Designing a nanobody against an archaeal exosome protein

Our target is an exosome protein from Euryarchaeota. The site combines helical surface with neighbouring loops, and offers hydrophobic, polar and charged side chains.

Target sequence: MNPFGIAWIQIETFSHATEDIEKVKSLLSKFFSFEVTYNINKTYGHFGNEINIVTVELSRNKEIKDFISNFISIIDKAHVLETLERRLDEDGILFVRMNKERVYNDDFTIDDNGDILISMKFVTYPKSREKVIENGKLLFSN

Starting nanobody (VHH): DVQLQESGGGLVQAGGSLRLSCAASGSILSLFIVGWWRQAPGKEREFVARILNKRDIRLADSVKGRFTISIDSAENTLALQMNRLKPEDTAVYYCFAFDGKKYWGQGTQVTVSS

A model of the two together, with the target as the first chain:
């Protein structure tokens, strides 16, 4: 397990049929200092139009460490720290959202209504919500 | 907080070159985004160039092929090499950094005379 107590990280967003999928991949690549694998899941909207869900998943300790090192330079840590408990669900998953259009323009402001979802699964042994919160606080305090 | 200080502005004839430099109070390489924006009189501040994650370079279409952005890690500075300058490049040029929050320098004047 990495020193953060994080089992996996996921970033995802969706792409409409008229949107260039390579531009969406390029957008997501801004969150990584290393090459990643993009998982594309096709689905269809109300009118039969193609919608792609573009996902990056990290489960290897080195990738998680490298992502976190980069992510703390992206995120408004004080804002996350102030809102930490409401961003952590009952399963120990922390959620942060951002706006895809803003990120295209290098604006990484947290947007709780945004269409980019960043998820991190905290784990502890033994299982403890208090310890998960403590680990989250430690992560965003530096 | 990150402090940014520009230098290298001045007056130059059209077709000439100028090199801007920006010093940061901490390591330039630790900043997620570093770059340059500019503001001409009566206009909004506009994007010029930036480096994201120490390697991903983007330039505005209006300066592609003429401007080059780089980091001098030995001097811990961000540079903007501006070649084939035009009168429309006249503006105050601001060093910009983002590391969870946005930081701006005080600006340096670039004036391109025809």
């Amino acid at each position: 397990m990495n020193p953060f107590g994080i089992a996996w990280i996921q970033i995802e967003t969706f792409s409409h049929a008229t949107e260039d999928i390579e531009k969406v991949k390029s957008l997501l690549s801004k969150f990584f200092s290393f090459e990643v694998t993009y998982n594309i899941n096709k689905t269809y909207g109300h009118f039969g139009n193609e919608i792609n869900i573009v996902t990056v998943e990290l489960s290897r300790n080195k990738e998680i460490k490298d992502f976190i090192s980069n992510f703390i330079s992206i995120i408004d840590k004080a804002h996350v720290l102030e809102t930490l408990e409401r961003r952590l669900d009952e399963d120990g998953i922390l959620f942060v959202r951002m706006n895809k259009e803003r990120v295209y323009n290098d604006d990484f402001t947290i947007d709780d209504n945004g269409d980019i979802l960043i998820s991190m699964k905290f784990v502890t042994y033994p299982k403890s919500r208090e310890k998960v919160i403590e680990n989250g606080k430690l992560l965003f305090s530096n | 907080d990150v402090q940014l200080q520009e230098s290298g502005g001045g007056l130059v004839q059209a077709g000439g070159s100028l090199r801007l430099s920006c010093a940061a109070s901490g390591s330039i390489l630790s900043l997620f985004i570093v770059g340059w924006w500019r503001q001409a009189p009566g206009k909004e501040r506009e994007f010029v160039a930036r480096i994201l994650n120490k390697r991903d370079i983007r330039l505005a279409d209006s300066v592609k092929g003429r401007f080059t952005i780089s980091i001098d890690s030995a001097e811990n500075t961000l540079a903007l090499q501006m070649n084939r300058l035009k009168p429309e490049d006249t503006a105050v040029y601001y060093c910009f950094a983002f590391d969870g929050k946005k930081y701006w320098g005080q600006g340096t004047q670039v004036t391109v005379s025809s």

Every structure and outcome here comes from computation, not from experiment. Numbering runs sequentially along each chain, with no antibody scheme. All swaps are in the binder's CDR loops, and each variant is compared with the parent sequence, the best design so far.

Q: Binder Phe32 in CDR1 rests against target Asn70, Ser73, Ile74 and Phe108, while Gly100 in CDR3 shares a backbone hydrogen bond with target Ser73. Can you tell me whether Phe32→Trp with Gly100→Glu improves affinity?

A: No, predicted affinity drops sharply, and no reliable binding pose emerges. The larger ring may crowd the site, or glutamate may disturb the backbone contact.

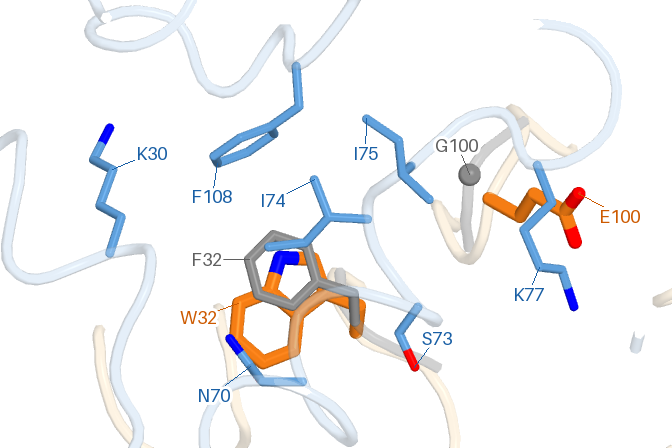
Phe32→Trp and Gly100→Glu near target Asn70, Ser73, Ile74 and Phe108, with old side chains gray, new ones orange and target residues blue. In every panel, a dashed line is a polar contact in that particular model; some don't hold up in repeat predictions, and the text doesn't count them.

Q: Imagine Phe32→Gln, at that same ring position, together with Lys101→His in CDR3, where the lysine only grazes target Asp76. How does affinity compare?

A: It is predicted to be far lower, and the binder cannot be placed with confidence. Losing the ring's hydrophobic contact seems the likelier cause, though the swaps are not separated.

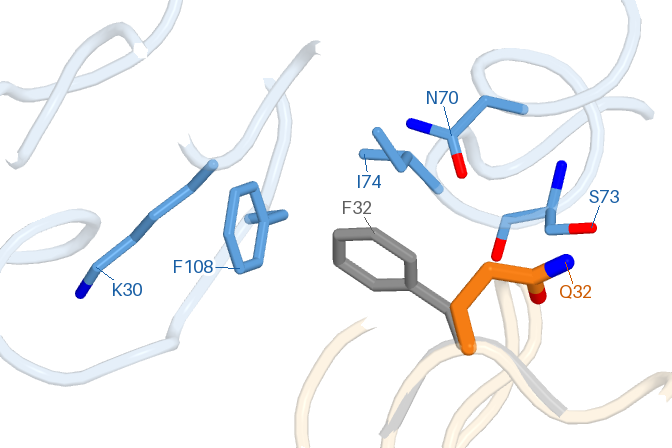
Phe32→Gln laid onto the parent's pose, near target Asn70, Ile74 and Phe108.

Q: Binder Leu52 in CDR2 lies against target Lys30 and Phe108. Would the Leu52→Thr variant bind less well than the parent sequence?

A: Yes, much less well in the model, with no dependable pose. Threonine is shorter and more polar, so it probably cannot cover the target's ring as leucine does.

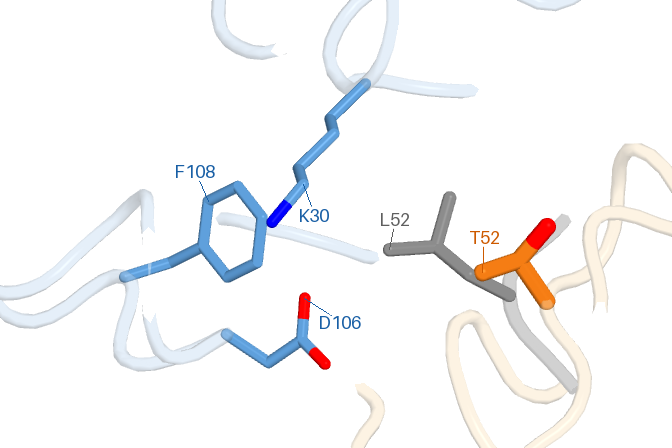
Leu52→Thr laid onto the parent's pose, beside target Lys30, Asp106 and Phe108.

Q: Binder Ile33 in CDR1 touches target Asp106 and Phe108, the latter also a partner of binder Phe32. Does Phe32→Tyr with Ile33→Arg improve affinity?

A: No, computed affinity falls steeply, and the pose is uncertain. Arginine might in principle pair with the aspartate, but both swaps put polar groups near a hydrophobic surface, where burying them may be costly.

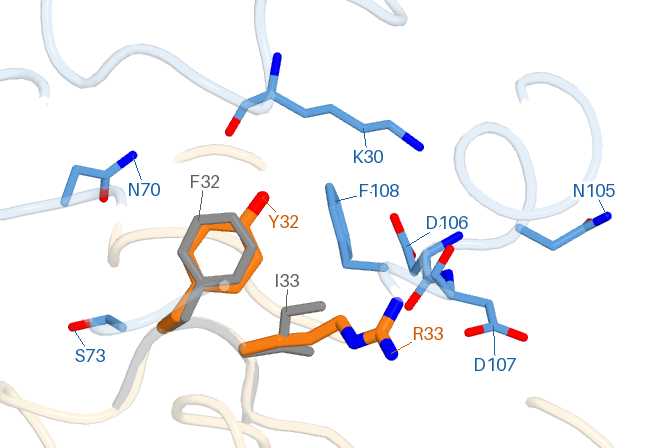
Phe32→Tyr and Ile33→Arg overlaid on the parent's pose, near target Asn70, Asp106 and Phe108.

Q: In CDR2, binder Arg50 forms a salt bridge with target Asp106, close to the like charge of target Lys30. Binder Arg55 hydrogen-bonds to the backbone of the target's own Phe32 and leans on target Ser33. How does a variant with Arg50→Lys and Arg55→Val compare?

A: Its expected affinity is much lower, with no trustworthy pose. Lysine keeps the charge but may miss the salt bridge's geometry, and valine's side chain cannot hydrogen-bond.

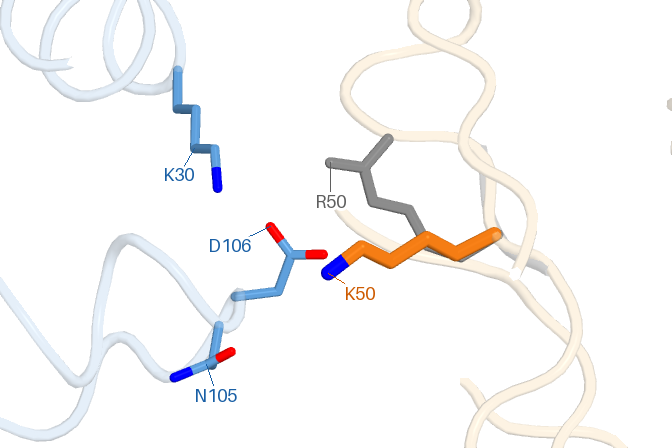
Arg50→Lys overlaid on the parent's pose, near target Lys30, Asn105 and Asp106.

Q: Now pair Arg50→Lys, at that salt bridge, with Leu52→Gly, at the contact with target Lys30 and Phe108. Would this bind less well?

A: Yes, far less well by prediction, and the complex is unresolved. Glycine removes the leucine's packing surface, which fits the threonine result, although the lysine may contribute.

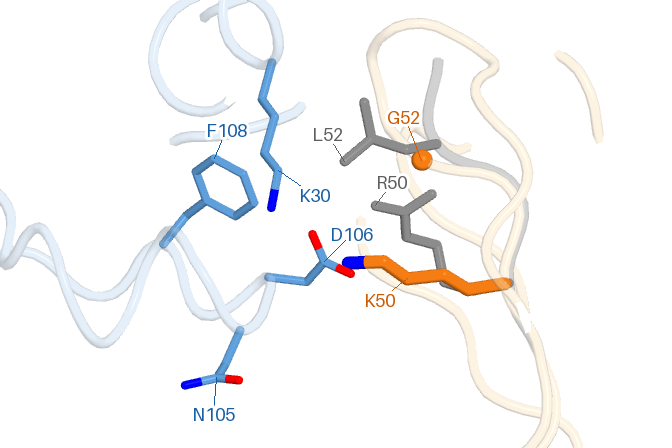
Arg50→Lys and Leu52→Gly laid onto the parent's pose, near target Lys30, Asp106 and Phe108.

Q: Binder Asn53 in CDR2 hydrogen-bonds to target Asn70 and the backbone of target Phe32. Binder Phe98 in CDR3 sits against target Ile74 and Phe108. Does Asn53→Ser with Phe98→Lys improve affinity?

A: No, modelled affinity drops heavily, leaving no clear pose. Serine may fall short of the asparagine's partners, while lysine brings a charge to a hydrophobic patch.

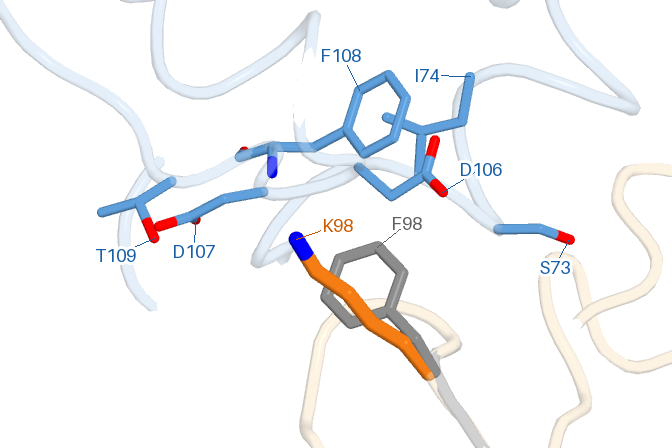
Phe98→Lys overlaid on the parent's pose, near target Ile74, Asp107 and Phe108.

Q: Picture Asn53→Glu with Arg55→Trp, changing both CDR2 residues that hydrogen-bond to the backbone of target Phe32. Where does affinity land?

A: Far below that of the parent sequence, the prediction says, and without a convincing pose. Glutamate cannot donate a hydrogen bond as asparagine does, and tryptophan may be too bulky here.

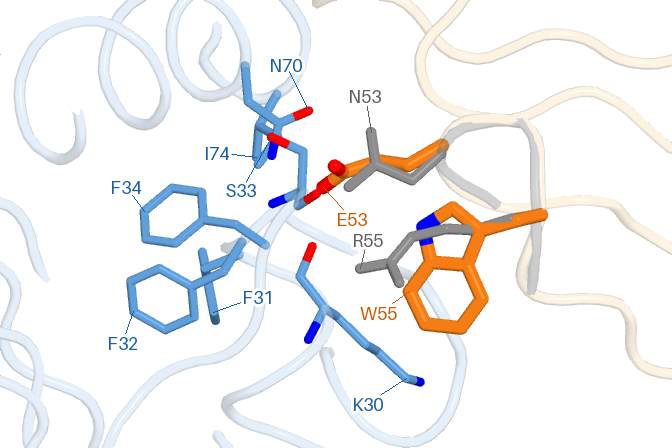
Asn53→Glu and Arg55→Trp laid onto the parent's pose, near target Phe32, Ser33 and Asn70.

Q: Binder Asp99 in CDR3 touches and hydrogen-bonds to target Ser73, while binder Arg55 meets target Phe32 and Ser33. Would Arg55→Tyr with Asp99→Leu bind less well?

A: Yes, predicted binding is much weaker, and the placement is unreliable. Leucine gives up a side-chain hydrogen bond and tyrosine is stiffer than arginine, so either could be responsible.

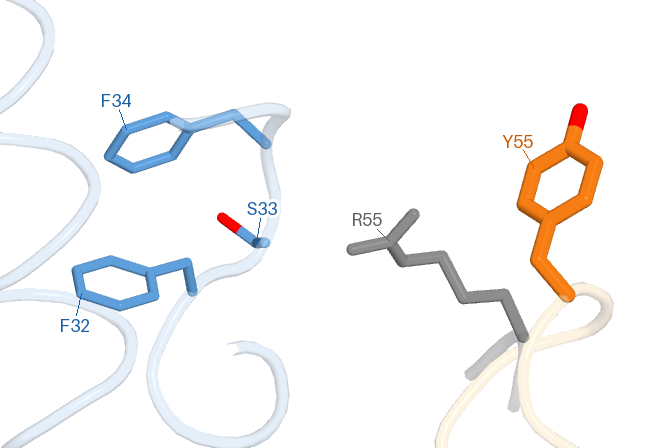
Arg55→Tyr overlaid on the parent's pose, beside target Phe32, Ser33 and Phe34.

Q: Stay with those positions, facing target Phe32 and Ser33 on one side and target Ser73 on the other. Does Arg55→Lys with Asp99→Thr improve affinity?

A: Yes, predicted affinity improves greatly, and both swaps enter the parent sequence. Binder Lys55 only brushes target Ser33, while Thr99 hydrogen-bonds to the backbone of target Ser73. Binder Gly100 moves its backbone hydrogen bond from target Ser73 to Ile74, and binder Lys101 and Lys102 settle against target Asp76 and Asp107, respectively. Binder Asn53 loses its bond to target Phe32. A better seated CDR3 plausibly outweighs the losses in CDR2, though this variant alone cannot credit either swap.

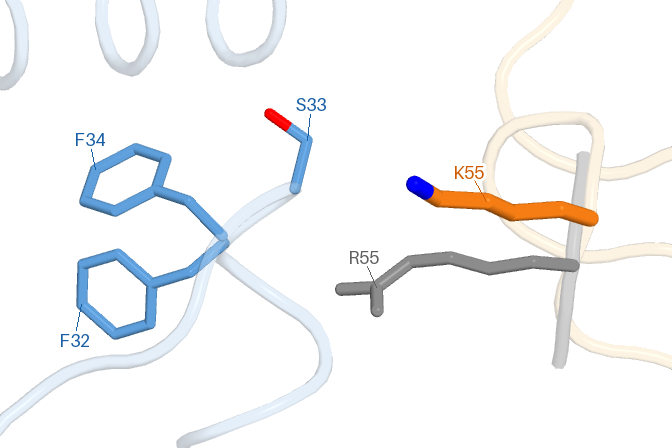
Arg55→Lys beside target Phe32, Ser33 and Phe34.

Q: Binder Ser30 in CDR1 makes only glancing contact with target Ser73. Imagine a version differing only by Ser30→Ala. How does it compare?

A: Its computed affinity is higher, so Ala30 is carried forward. Alanine makes the same faint contact, so the contacts do not explain the gain.

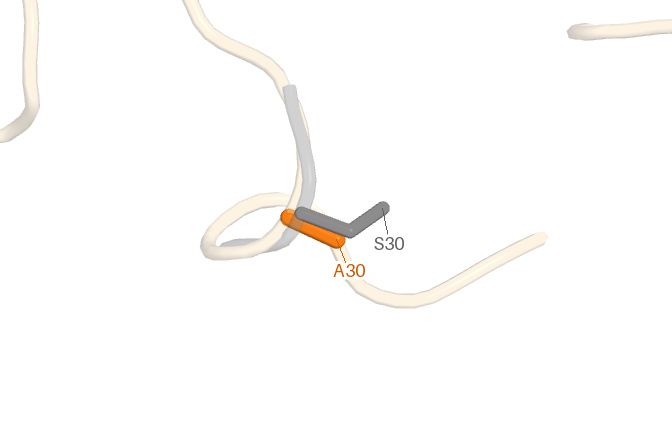
Ser30→Ala, with no target residue near enough to be drawn.

Q: Binder Phe98 now lies against target Asp107, Phe108 and Thr109. Would Phe98→Leu bind less well?

A: Yes, much less well in the model. Leucine merely skims target Ser73, Ile74, Asp106 and Phe108, and binder Gly100 loses its bond to target Ile74. In CDR2, Asn53 gains a hydrogen bond to the backbone of target Lys30 and Lys55 rests on target Ser33, but binder Arg58 nears the like charge of target Lys30. Hydrophobicity alone seems insufficient, and the broad ring may be what seats CDR3.

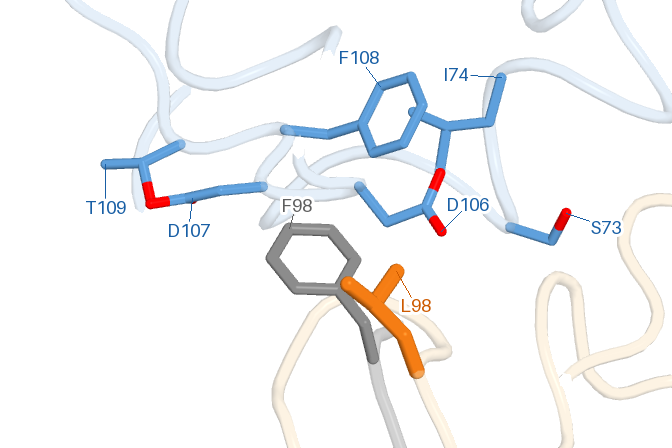
Phe98→Leu near target Ile74, Asp107, Phe108 and Thr109.

Q: Binder Phe32 now contacts target Ser73, Ile74 and Phe108. Can you tell me whether Phe32→Asn improves affinity?

A: No, expected affinity drops sharply, with no credible pose. This swap stands alone, so the loss belongs to this position. A small amide probably cannot replace a ring against hydrophobic partners.

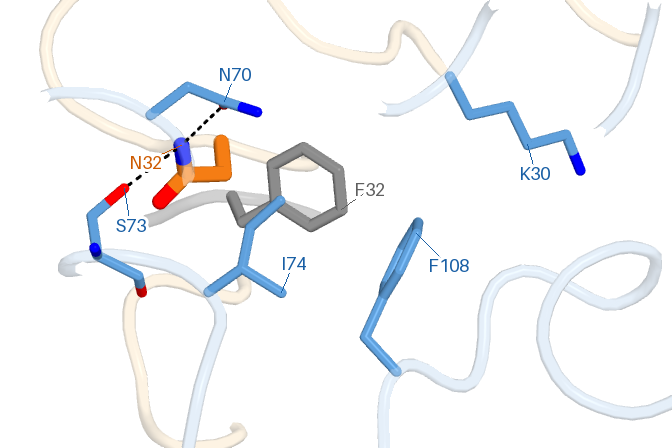
Phe32→Asn near target Ser73, Ile74 and Phe108.

Q: Binder Gly100 bonds backbone to backbone with target Ile74. Suppose the only change is Gly100→Asp. How does affinity compare?

A: It is predicted to be far lower, and no firm pose is found. The close backbone approach may need glycine's small size or flexibility, and nearby target Asp76 could add repulsion.

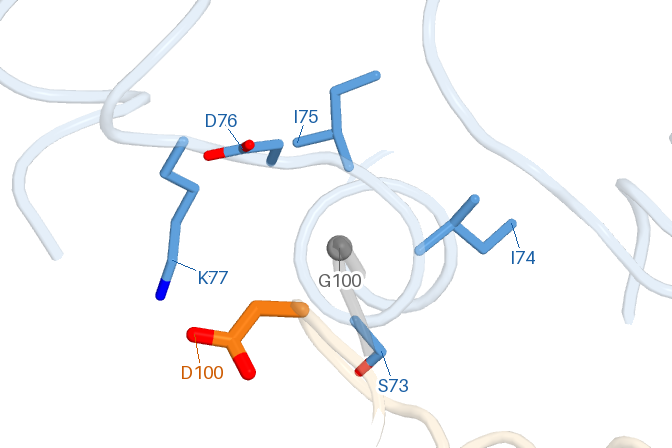
Gly100→Asp near target Ile74, Asp76 and Lys77.

Q: Binder Thr99 and Gly100 hold the backbone of target Ser73 and Ile74. Would Thr99→Asp with Gly100→Phe bind less well?

A: Yes, modelled binding is far weaker, and the binder's position is left in doubt. Either a new charge or a bulky ring could upset these neighbouring hydrogen bonds.

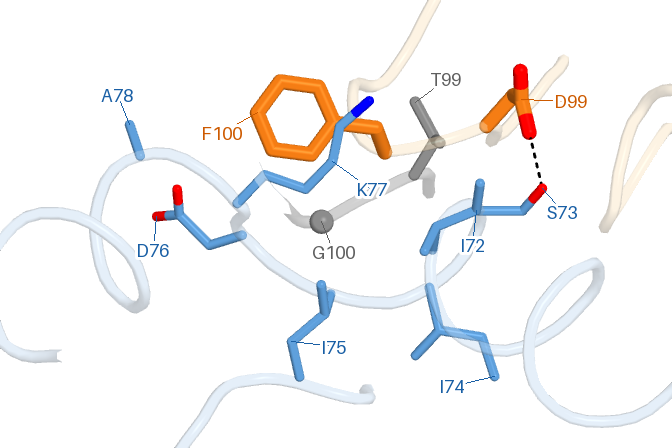
Thr99→Asp and Gly100→Phe near target Ser73, Ile74, Asp76 and Lys77.

Q: Consider Gly100→Met, again at the backbone bond to target Ile74. Does it improve affinity?

A: No, predicted affinity falls a long way. The pose shifts, with methionine lying against target Lys77 and its backbone bonding to target Ser73 instead. Binder Phe32 loses its contact with target Ser73, binder Ile33 with target Phe108, and binder Lys102 with target Asp107. Making room for even a flexible, uncharged side chain appears to displace the wider interface.

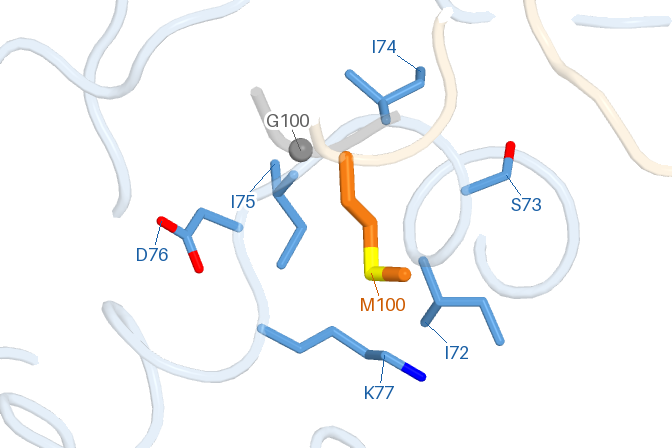
Gly100→Met near target Ser73, Ile74 and Lys77.

Q: Imagine Thr99→Asp alone, restoring the starting residue where threonine bonds to the backbone of target Ser73. How does this compare with the parent sequence?

A: Computed affinity is much lower. Aspartate only grazes target Ile72, Ser73 and Ile75. Binder Phe98 regains contact with target Ile74, while binder Lys102 leaves target Asp107. Threonine can donate a hydrogen bond to a backbone carbonyl, which charged aspartate cannot, and that may be the difference. This suggests that Thr99 contributes to the earlier gain it shares with Lys55.

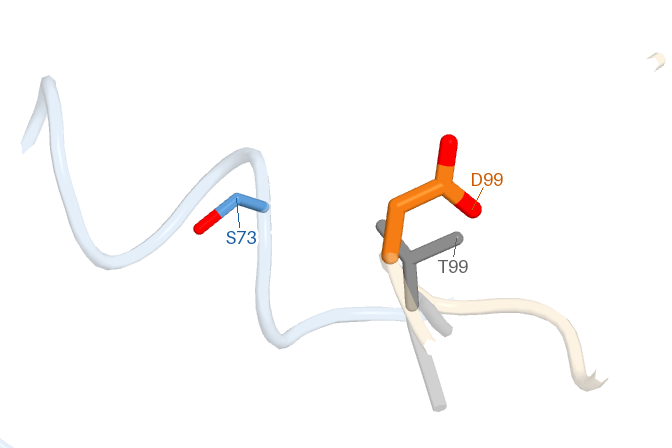
Thr99→Asp beside target Ser73.

Q: Binder Phe98 covers target Asp107, Phe108 and Thr109, and binder Gly100 bonds to target Ile74. Would Phe98→Ile with Gly100→Arg bind less well?

A: Yes, far less well by prediction, with no pose to trust. Both the missing ring and the added side chain probably cost something, given the single swaps at these positions.

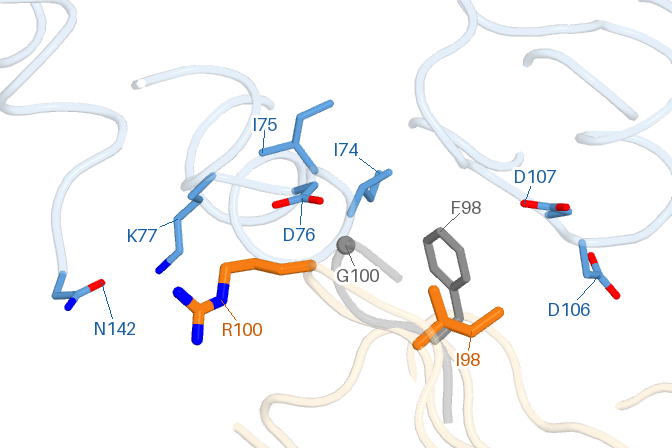
Phe98→Ile and Gly100→Arg laid onto the parent's pose, near target Ile74, Asp76 and Asp107.

The best design overall carries Ser30→Ala, Arg55→Lys and Asp99→Thr. It is predicted to bind far better than the start, and its interface is modelled with confidence.

Final sequence: DVQLQESGGGLVQAGGSLRLSCAASGSILALFIVGWWRQAPGKEREFVARILNKKDIRLADSVKGRFTISIDSAENTLALQMNRLKPEDTAVYYCFAFTGKKYWGQGTQVTVSS

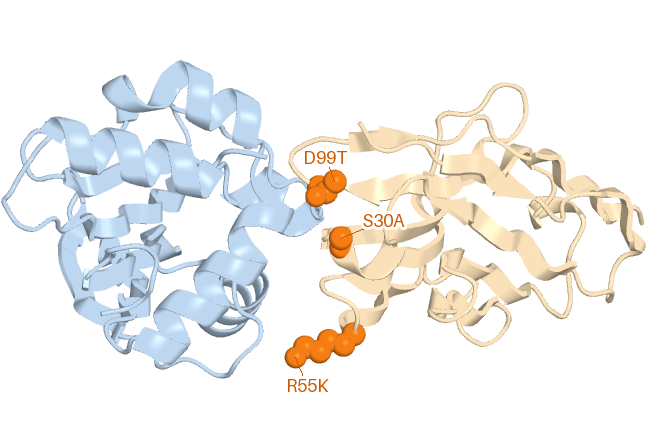
The whole final complex, with the target pale blue, the binder pale orange and side chains that differ from the start as orange spheres.

So what does this target want from a binder? The predictions favor a hydrophobic cluster around target Phe108 and Ile74, made of phenylalanines at binder positions 32 and 98 with Ile33 and Leu52 alongside. Around it, the favored design has binder Arg50 and Arg58 salt-bridged to target Asp106, binder Lys102 salt-bridged to target Asp107, and binder Asn53 and Lys55 hydrogen-bonded to target Asn70 and the backbone of target Ser33, respectively. None of these polar residues is tested alone.

Along the backbone of target Ser73 and Ile74, the predictions favor a small, neutral hydrogen-bond donor, threonine, at binder position 99, followed by glycine at 100. They also prefer alanine to serine at binder position 30, for reasons that remain unclear. They argue against shrinking the binder's hydrophobic side chains or making them polar, against aspartate at 99, and against giving position 100 a side chain.